User: The target is an ArsR family transcriptional regulator from Alphaproteobacteria.

Target sequence: MTADSAFLAHLKEDRRLVVLRLLKEAGGSANDSILEVGLQQLGHRRGLTREVVRTELEWLKERRLVTLEMFKDTVMVASITARGASVADGHEKVEGVKVPSIF

Starting nanobody, numbered sequentially along the chain: QVQLQESGGGLVQAGGSLRLSCTVSGRSINDGFYGWFRQAAGKGREFVAAMRGRLGLTYHTDSVKGRFTISKDSAKNTMYLQMNSLKPEDTAVYYCAHSDDIGFLYDPEDADNWGQGTQVTVSS

Co-folded model of the target and the binder:
């Protein structure tokens, strides 16, 4: 069964915002394993893998919302940028990232 | 098993306010997604508002944004929908729902549990 492309886009948009907010909660940085667990706890359970998490992190890096560092080819660490924090707080909009509710 | 109980529906004049409550048993209100859907006569269930149990994230459909506020009381394990500036087009049966998967915001069939519904009627 093929997922609706609009649903997949909305899912990715929410996932990206959640990643940015998890990074802020963690004091600015977290590794991909911690982010994977956090995403699962926050409703992204079906089809979530380490590779999906890394794909979202690369997407965020391309838009300068995070920086990425690999340790020994096994651990990817993401650090939120000032732009990423602005997007997470709703002060800046980036196509492909869910705009947070004000409530 | 997760059970959801709505209350607070009723008849109200246009421009008025109501607060709906959804009491959750069998699960913490802080785990997963909880939300409100509504069903007008002859229509399918449509998304109204939802909250994630963590990170302060809430979601609202455009037609209620600024008028409806979703919130929770963790001590009472209860979710609320504060509805202000009500309009006749808000008339519907309102349901609370629970899911562990974000998909339910986009497809009601993805909800894991539903309440029984509470009628809200807005007269002009």
């Amino acid at each position: 069964m093929t997922a609706d492309s609009a649903f997949l886009a909305h899912l990715k948009e929410d996932r990206r915002l959640v990643v940015l907010r998890l990074l802020k909660e963690a004091g600015g940085s977290a590794n991909d394993s911690i982010l994977e667990v956090g995403l699962q706890q926050l409703g992204h359970r079906r089809g979530l893998t380490r590779e999906v998490v890394r794909t979202e992190l690369e997407w965020l890096k391309e838009r300068r919302l995070v920086t990425l560092e690999m340790f020994k080819d096994t651990v990817m660490v993401a650090s939120i940028t000032a732009r990423g924090a602005s997007v997470a707080d709703g002060h800046e909009k980036v196509e492909g990232v869910k705009v947070p509710s004000i409530f | 098993q997760v059970q959801l109980q709505e209350s607070g529906g009723g008849l109200v004049q246009a421009g008025g306010s109501l607060r709906l409550s959804c009491t959750v048993s069998g699960r913490s209100i802080n785990d997963g997604f909880y939300g409100w859907f509504r069903q007008a006569a002859g229509k399918g269930r449509e998304f109204v508002a939802a909250m994630r149990g963590r990170l302060g994230l809430t979601y609202h459909t455009d037609s209620v944004k600024g008028r409806f506020t979703i919130s929770k009381d963790s001590a009472k394990n209860t979710m609320y929908l504060q509805m202000n500036s009500l309009k006749p087009e808000d008339t519907a049966v309102y349901y609370c729902a629970h899911s562990d998967d974000i998909g339910f915001l986009y497809d009601p069939e993805d909800a894991d549990n539903w309440g029984q519904g509470t009628q809200v009627t807005v007269s002009s």

All structures and binding changes here are computational predictions, not observations.

Does the binder edit Tyr106Asp improve recognition of the target?

Advisor: No, predicted recognition worsens. Tyr106, in CDR3, rests against the target's Phe7 and His10, and the mutant cannot be placed on the target with confidence. Removing the ring probably leaves that aromatic patch poorly covered in this design. The starting sequence remains the parent.

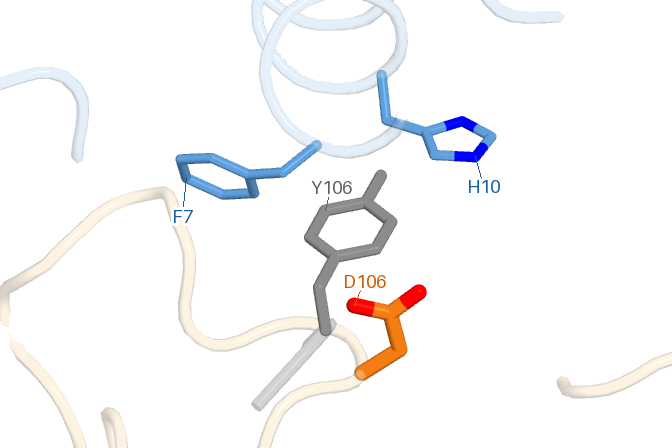
Tyr106Asp overlaid on the parent's pose, with the old side chain gray, the new one orange, and target Phe7 and His10 blue. These views use one predicted model apiece and draw its polar contacts as dashes; only those that persist from model to model count as bonds in the text.

User: Indicate whether Asp101Met raises, lowers or preserves binding.

Advisor: It lowers predicted binding. Asp101 in CDR3 forms a salt bridge with target Arg46, which neutral methionine cannot do. That loss may be the cause, though the mutant has no reliable pose to inspect. Asp101 stays.

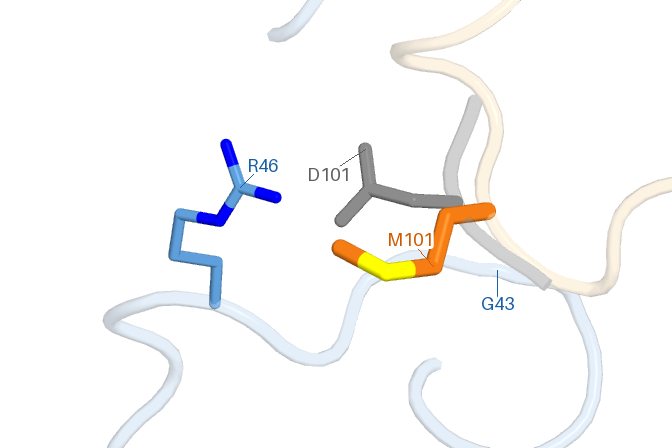
Asp101Met beside target Gly43 and Arg46.

User: Should the Asp110Tyr mutant bind worse than the parent?

Advisor: No, it is predicted to bind better. Asp110 in CDR3 only grazes target Arg46, whereas tyrosine packs against it, plausibly because a broad ring suits arginine's flat end. Binder Phe33 loses contact with target Gly43, but the mutant becomes the parent.

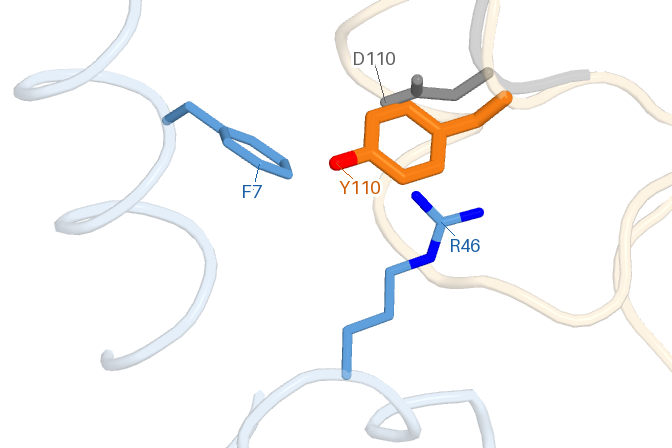
Asp110Tyr with target Phe7 and Arg46.

User: Does Arg52Trp confer improved recognition?

Advisor: No, modelled recognition is far worse. Arg52 in CDR2 makes a salt bridge with target Asp14 and a hydrogen bond to the backbone of target Leu42. Tryptophan is bulky and uncharged, so it probably cannot serve this polar site, and no dependable pose emerges. The edit is dropped.

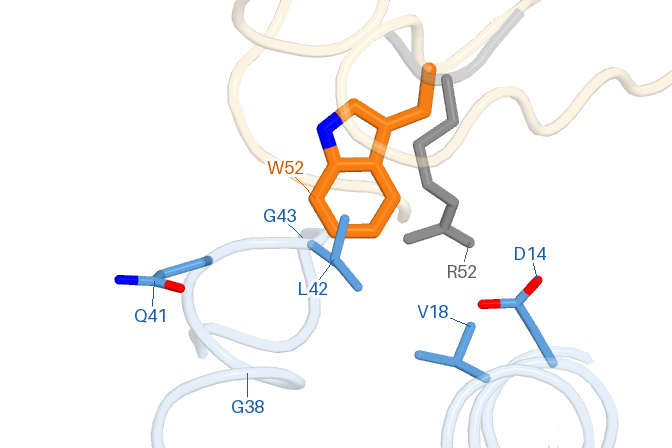
Arg52Trp overlaid on the parent's pose near target Asp14, Leu42 and Gly43.

User: Does Gly103Ala raise, lower or preserve binding?

Advisor: It roughly preserves predicted binding. The added methyl turns a glancing CDR3 contact with target Phe7 into packing. Binder Phe33 regains target Gly43, and binder Thr58 gains a backbone hydrogen bond with target Lys98. These additions bring no clear benefit, so Gly103 stays.

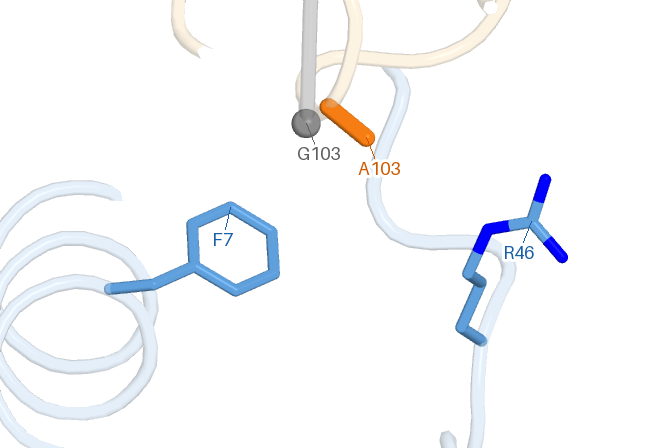
Gly103Ala with target Phe7 and Arg46.

User: Would Leu55Lys bind worse than the parent?

Advisor: Yes, far worse in the prediction. Leu55 in CDR2 lies against target Arg21 and Leu42, and its backbone hydrogen-bonds to that arginine. The mutant's placement is uncertain, but lysine would plausibly spoil nonpolar packing and bring two positive charges together. Leu55 is kept.

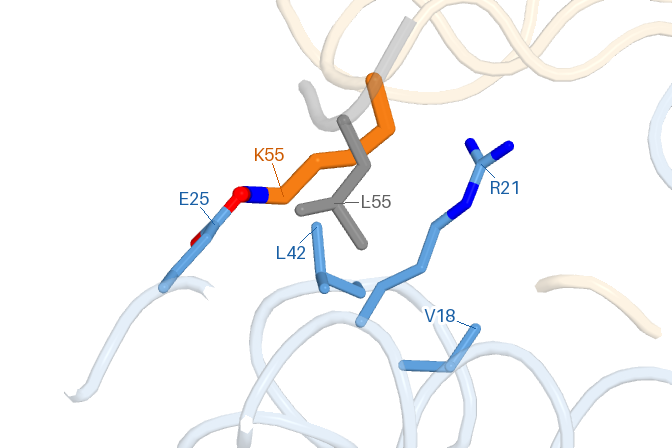
Leu55Lys among target Val18, Arg21, Glu25 and Leu42.

User: Does Leu57Thr improve recognition?

Advisor: Yes, computed recognition improves. Leu57 in CDR2 presses on target Leu17 and Pro100, while threonine merely brushes them and Asp14. Next door, binder Thr58 gains a backbone hydrogen bond with target Lys98, suggesting that a smaller side chain lets this stretch settle better. Thr57 is carried forward.

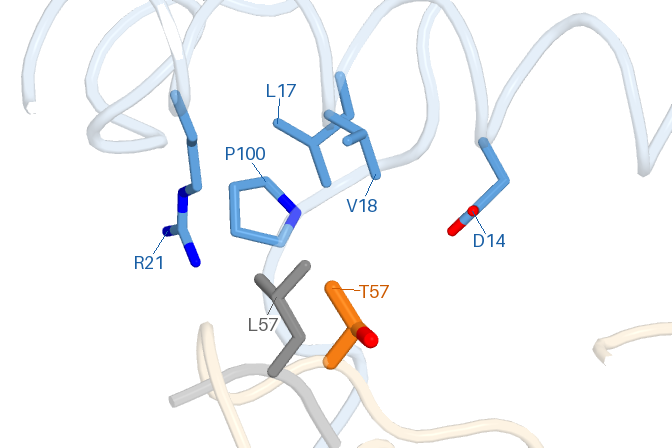
Leu57Thr near target Asp14, Leu17 and Pro100.

User: Indicate whether Leu105Met together with Tyr106Asp raises, lowers or preserves binding.

Advisor: The pair raises predicted binding. In CDR3, Leu105 has no lasting target contact, but Met105 reaches target Phe7 and His10. Asp106 still touches Phe7, although it gives up tyrosine's packing and hydrogen bond with His10 and sits near the like charge of target Asp4.

In CDR2, Met51 gains target Phe103 and Gly56 hydrogen-bonds to target Ser101, while Arg54 loses target Leu42 and Leu55 loses its bond to target Arg21. Since Tyr106Asp alone hurts the starting design, flexible methionine may be compensating on the aromatic patch, but Leu105Met is not tested alone. Both edits enter the parent.

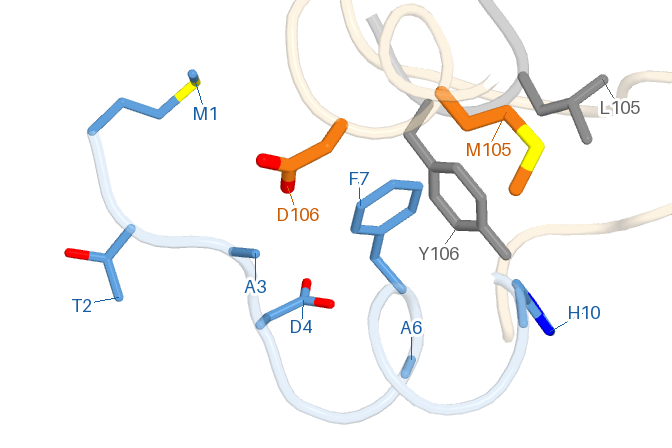
Leu105Met and Tyr106Asp beside target Asp4, Phe7 and His10.

User: Should Asp106Thr bind worse than this parent?

Advisor: Yes, it is expected to bind worse. Threonine keeps contact with target Phe7, removes the like charge near target Asp4 and hydrogen-bonds to target Arg46, all seemingly helpful. However, binder Met105 loses target His10, which may outweigh those gains. Asp106 stays.

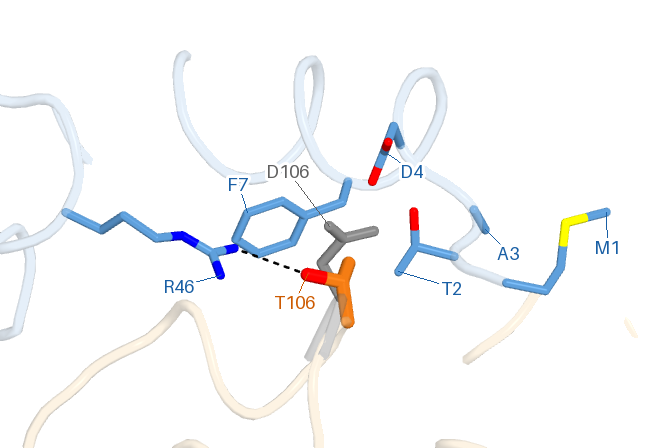
Asp106Thr with target Asp4, Phe7 and Arg46.

User: Do Thr57Pro and Asp106Pro together improve recognition?

Advisor: No, predicted recognition worsens. Thr57 now touches target Lys98, and proline adds target Leu17 and Pro100, but binder Gly56 loses its hydrogen bonding to target Ser101. Pro106 keeps target Phe7 while binder Met105 loses it. Rigid prolines may distort the loops, though neither edit can be blamed alone. Both are dropped.

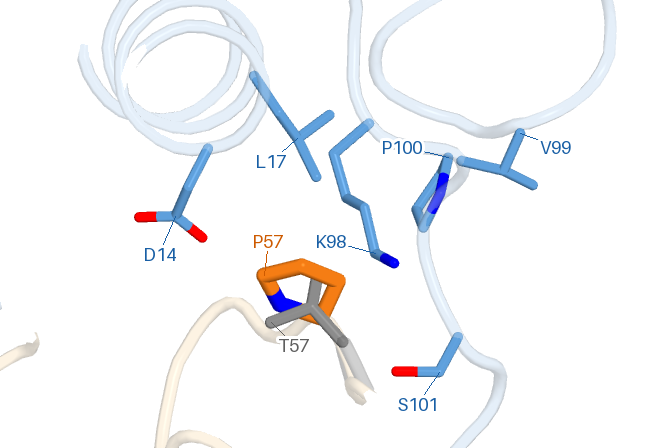
Thr57Pro near target Leu17, Lys98, Pro100 and Ser101.

User: Does Arg52Lys raise, lower or preserve binding?

Advisor: It sharply lowers modelled binding. Lysine retains the charge that pairs Arg52 with target Asp14, yet no convincing pose results. With tryptophan also failing, the site seems to need arginine's reach and forked hydrogen-bonding group as well as its charge. Arg52 remains.

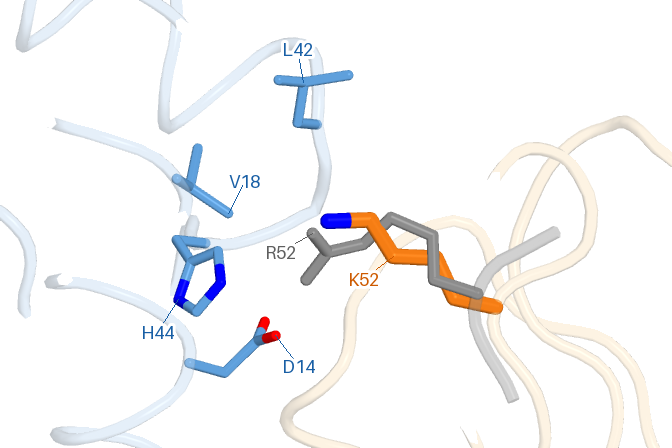
Arg52Lys with target Asp14, Val18, Leu42 and His44.

User: Would Gly53Ile bind worse than the parent?

Advisor: No, it is predicted to bind far better. Gly53 in CDR2 hardly reaches target Phe103, while isoleucine gives that ring a hydrophobic surface to rest on. Binder Arg54 also recovers target Leu42, and binder Leu55 gains target Val18 and its backbone bond to target Arg21. This apparently outweighs reduced bonding from binder Gly56 to target Ser101 and lost contact between binder Ile102 and target Leu11. The mutant becomes the parent.

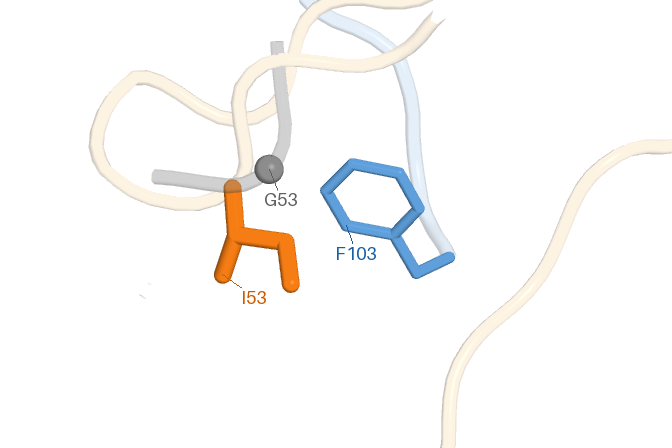
Gly53Ile beside target Phe103.

User: Does Tyr34Met confer improved recognition?

Advisor: No, computed recognition worsens. Neither residue at this CDR1 position holds a steady target contact, so the effect is presumably indirect. Binder Leu55 loses target Val18 and its bond to target Arg21, while binder Asp101 regains its salt bridge with target Arg46. These mixed shifts give no clear explanation. Tyr34 stays.

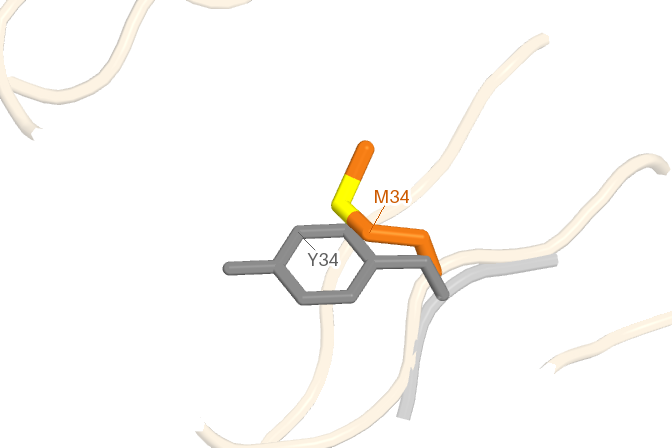
Tyr34Met, with no target residue close enough to draw.

User: Indicate whether Phe33Tyr with Leu55Ile raises, lowers or preserves binding.

Advisor: The pair greatly lowers predicted binding. Phe33 in CDR1 only skims target Leu42 and Gly43, whereas tyrosine hydrogen-bonds to target Asp14. Ile55 keeps target Val18 and the backbone bond to target Arg21, but trades packing on that arginine for target Leu17. In CDR3, Asp101 and Ile102 lose packing on target Arg45 and Gly43, respectively. Crowding around Asp14 or isoleucine's different branching could be responsible, and the two cannot be separated. Neither edit is kept.

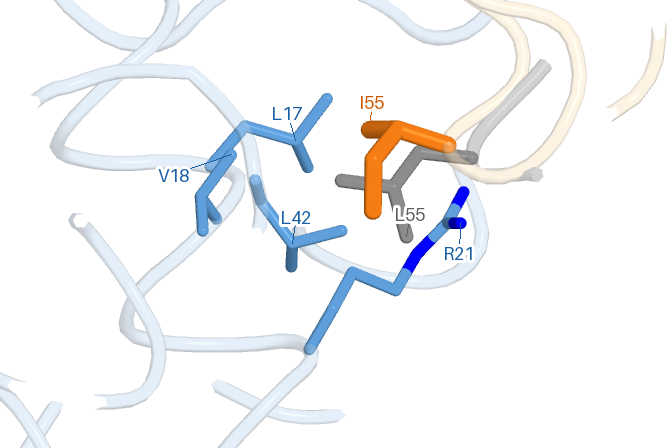
Leu55Ile among target Leu17, Val18, Arg21 and Leu42.

User: Should Thr57Leu bind worse than the parent?

Advisor: Yes, it is expected to bind much worse. Restoring leucine keeps target Lys98 and adds target Leu17 and Pro100. However, binder Arg54, Leu55 and Tyr59 lose packing on target Leu42, Arg21 and His10, respectively. As the earlier comparison also suggests, extra bulk here seems to come at its neighbors' expense. Thr57 stays.

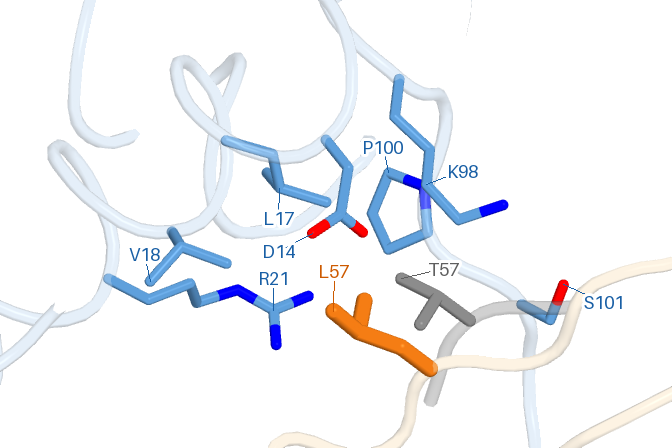
Thr57Leu near target Leu17, Arg21, Lys98 and Pro100.

User: Do Ser28Thr and Glu109Ser together improve recognition?

Advisor: No, predicted recognition is essentially unaffected. Position 28 in CDR1 and position 109 in CDR3 make no persistent target contact before or after. Changes elsewhere appear to balance, with binder Arg52 and Leu55 gaining packing on target Leu42 while Leu55 loses target Val18 and its bond to target Arg21. The parent is unchanged.

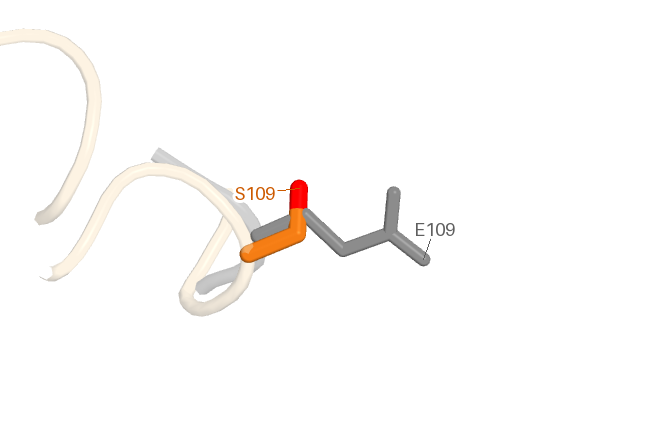
Glu109Ser, with no target residue near enough to show.

User: Which design is best overall?

Advisor: The one carrying Gly53Ile, Leu57Thr, Leu105Met, Tyr106Asp and Asp110Tyr. It is predicted to bind far better than the start, with a confidently modelled interface.

Final sequence: QVQLQESGGGLVQAGGSLRLSCTVSGRSINDGFYGWFRQAAGKGREFVAAMRIRLGTTYHTDSVKGRFTISKDSAKNTMYLQMNSLKPEDTAVYYCAHSDDIGFMDDPEYADNWGQGTQVTVSS

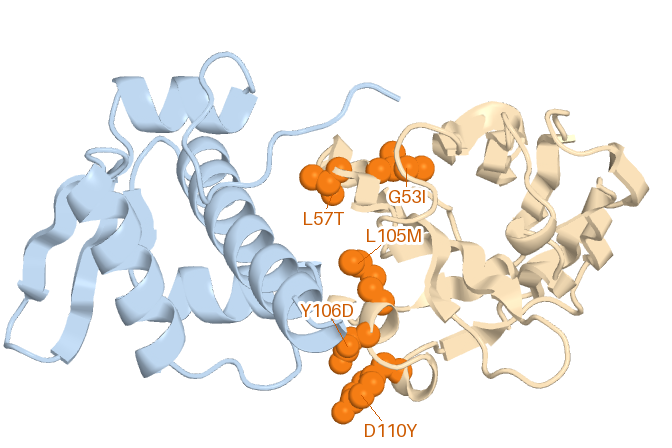
The final complex, with the target pale blue, the binder pale orange and side chains that differ from the start as orange spheres.

User: What does this target want from a binder?

Advisor: The predictions favor an interface carried by CDR2 and CDR3. In CDR2, they favor arginine at 52 for target Asp14, hydrophobic isoleucine at 53 for target Phe103, and leucine at 55 against target Val18 and Arg21. Binder Arg54 pairs with target Glu25, and binder Tyr59 hydrogen-bonds to target Asp14, though neither position is varied. A compact threonine suits 57, where the flanking binder residues hydrogen-bond to target Lys98 and Ser101.

In CDR3, they favor aspartate at 101 and aromatic tyrosine at 110 beside target Arg45 and Arg46, with the unedited Ile102 against target Gly43 and His44. Target Phe7 is best served by binder Met105 and Asp106 in combination.

The predictions argue against replacing binder Arg52 even with lysine, putting positive charge at 55, restoring leucine at 57, or changing Tyr106 to aspartate alone. They also disfavor Asp106Thr, Tyr34Met, the paired prolines, and Phe33Tyr with Leu55Ile. Several of these add contacts locally, so each edit is best judged by what the whole interface keeps.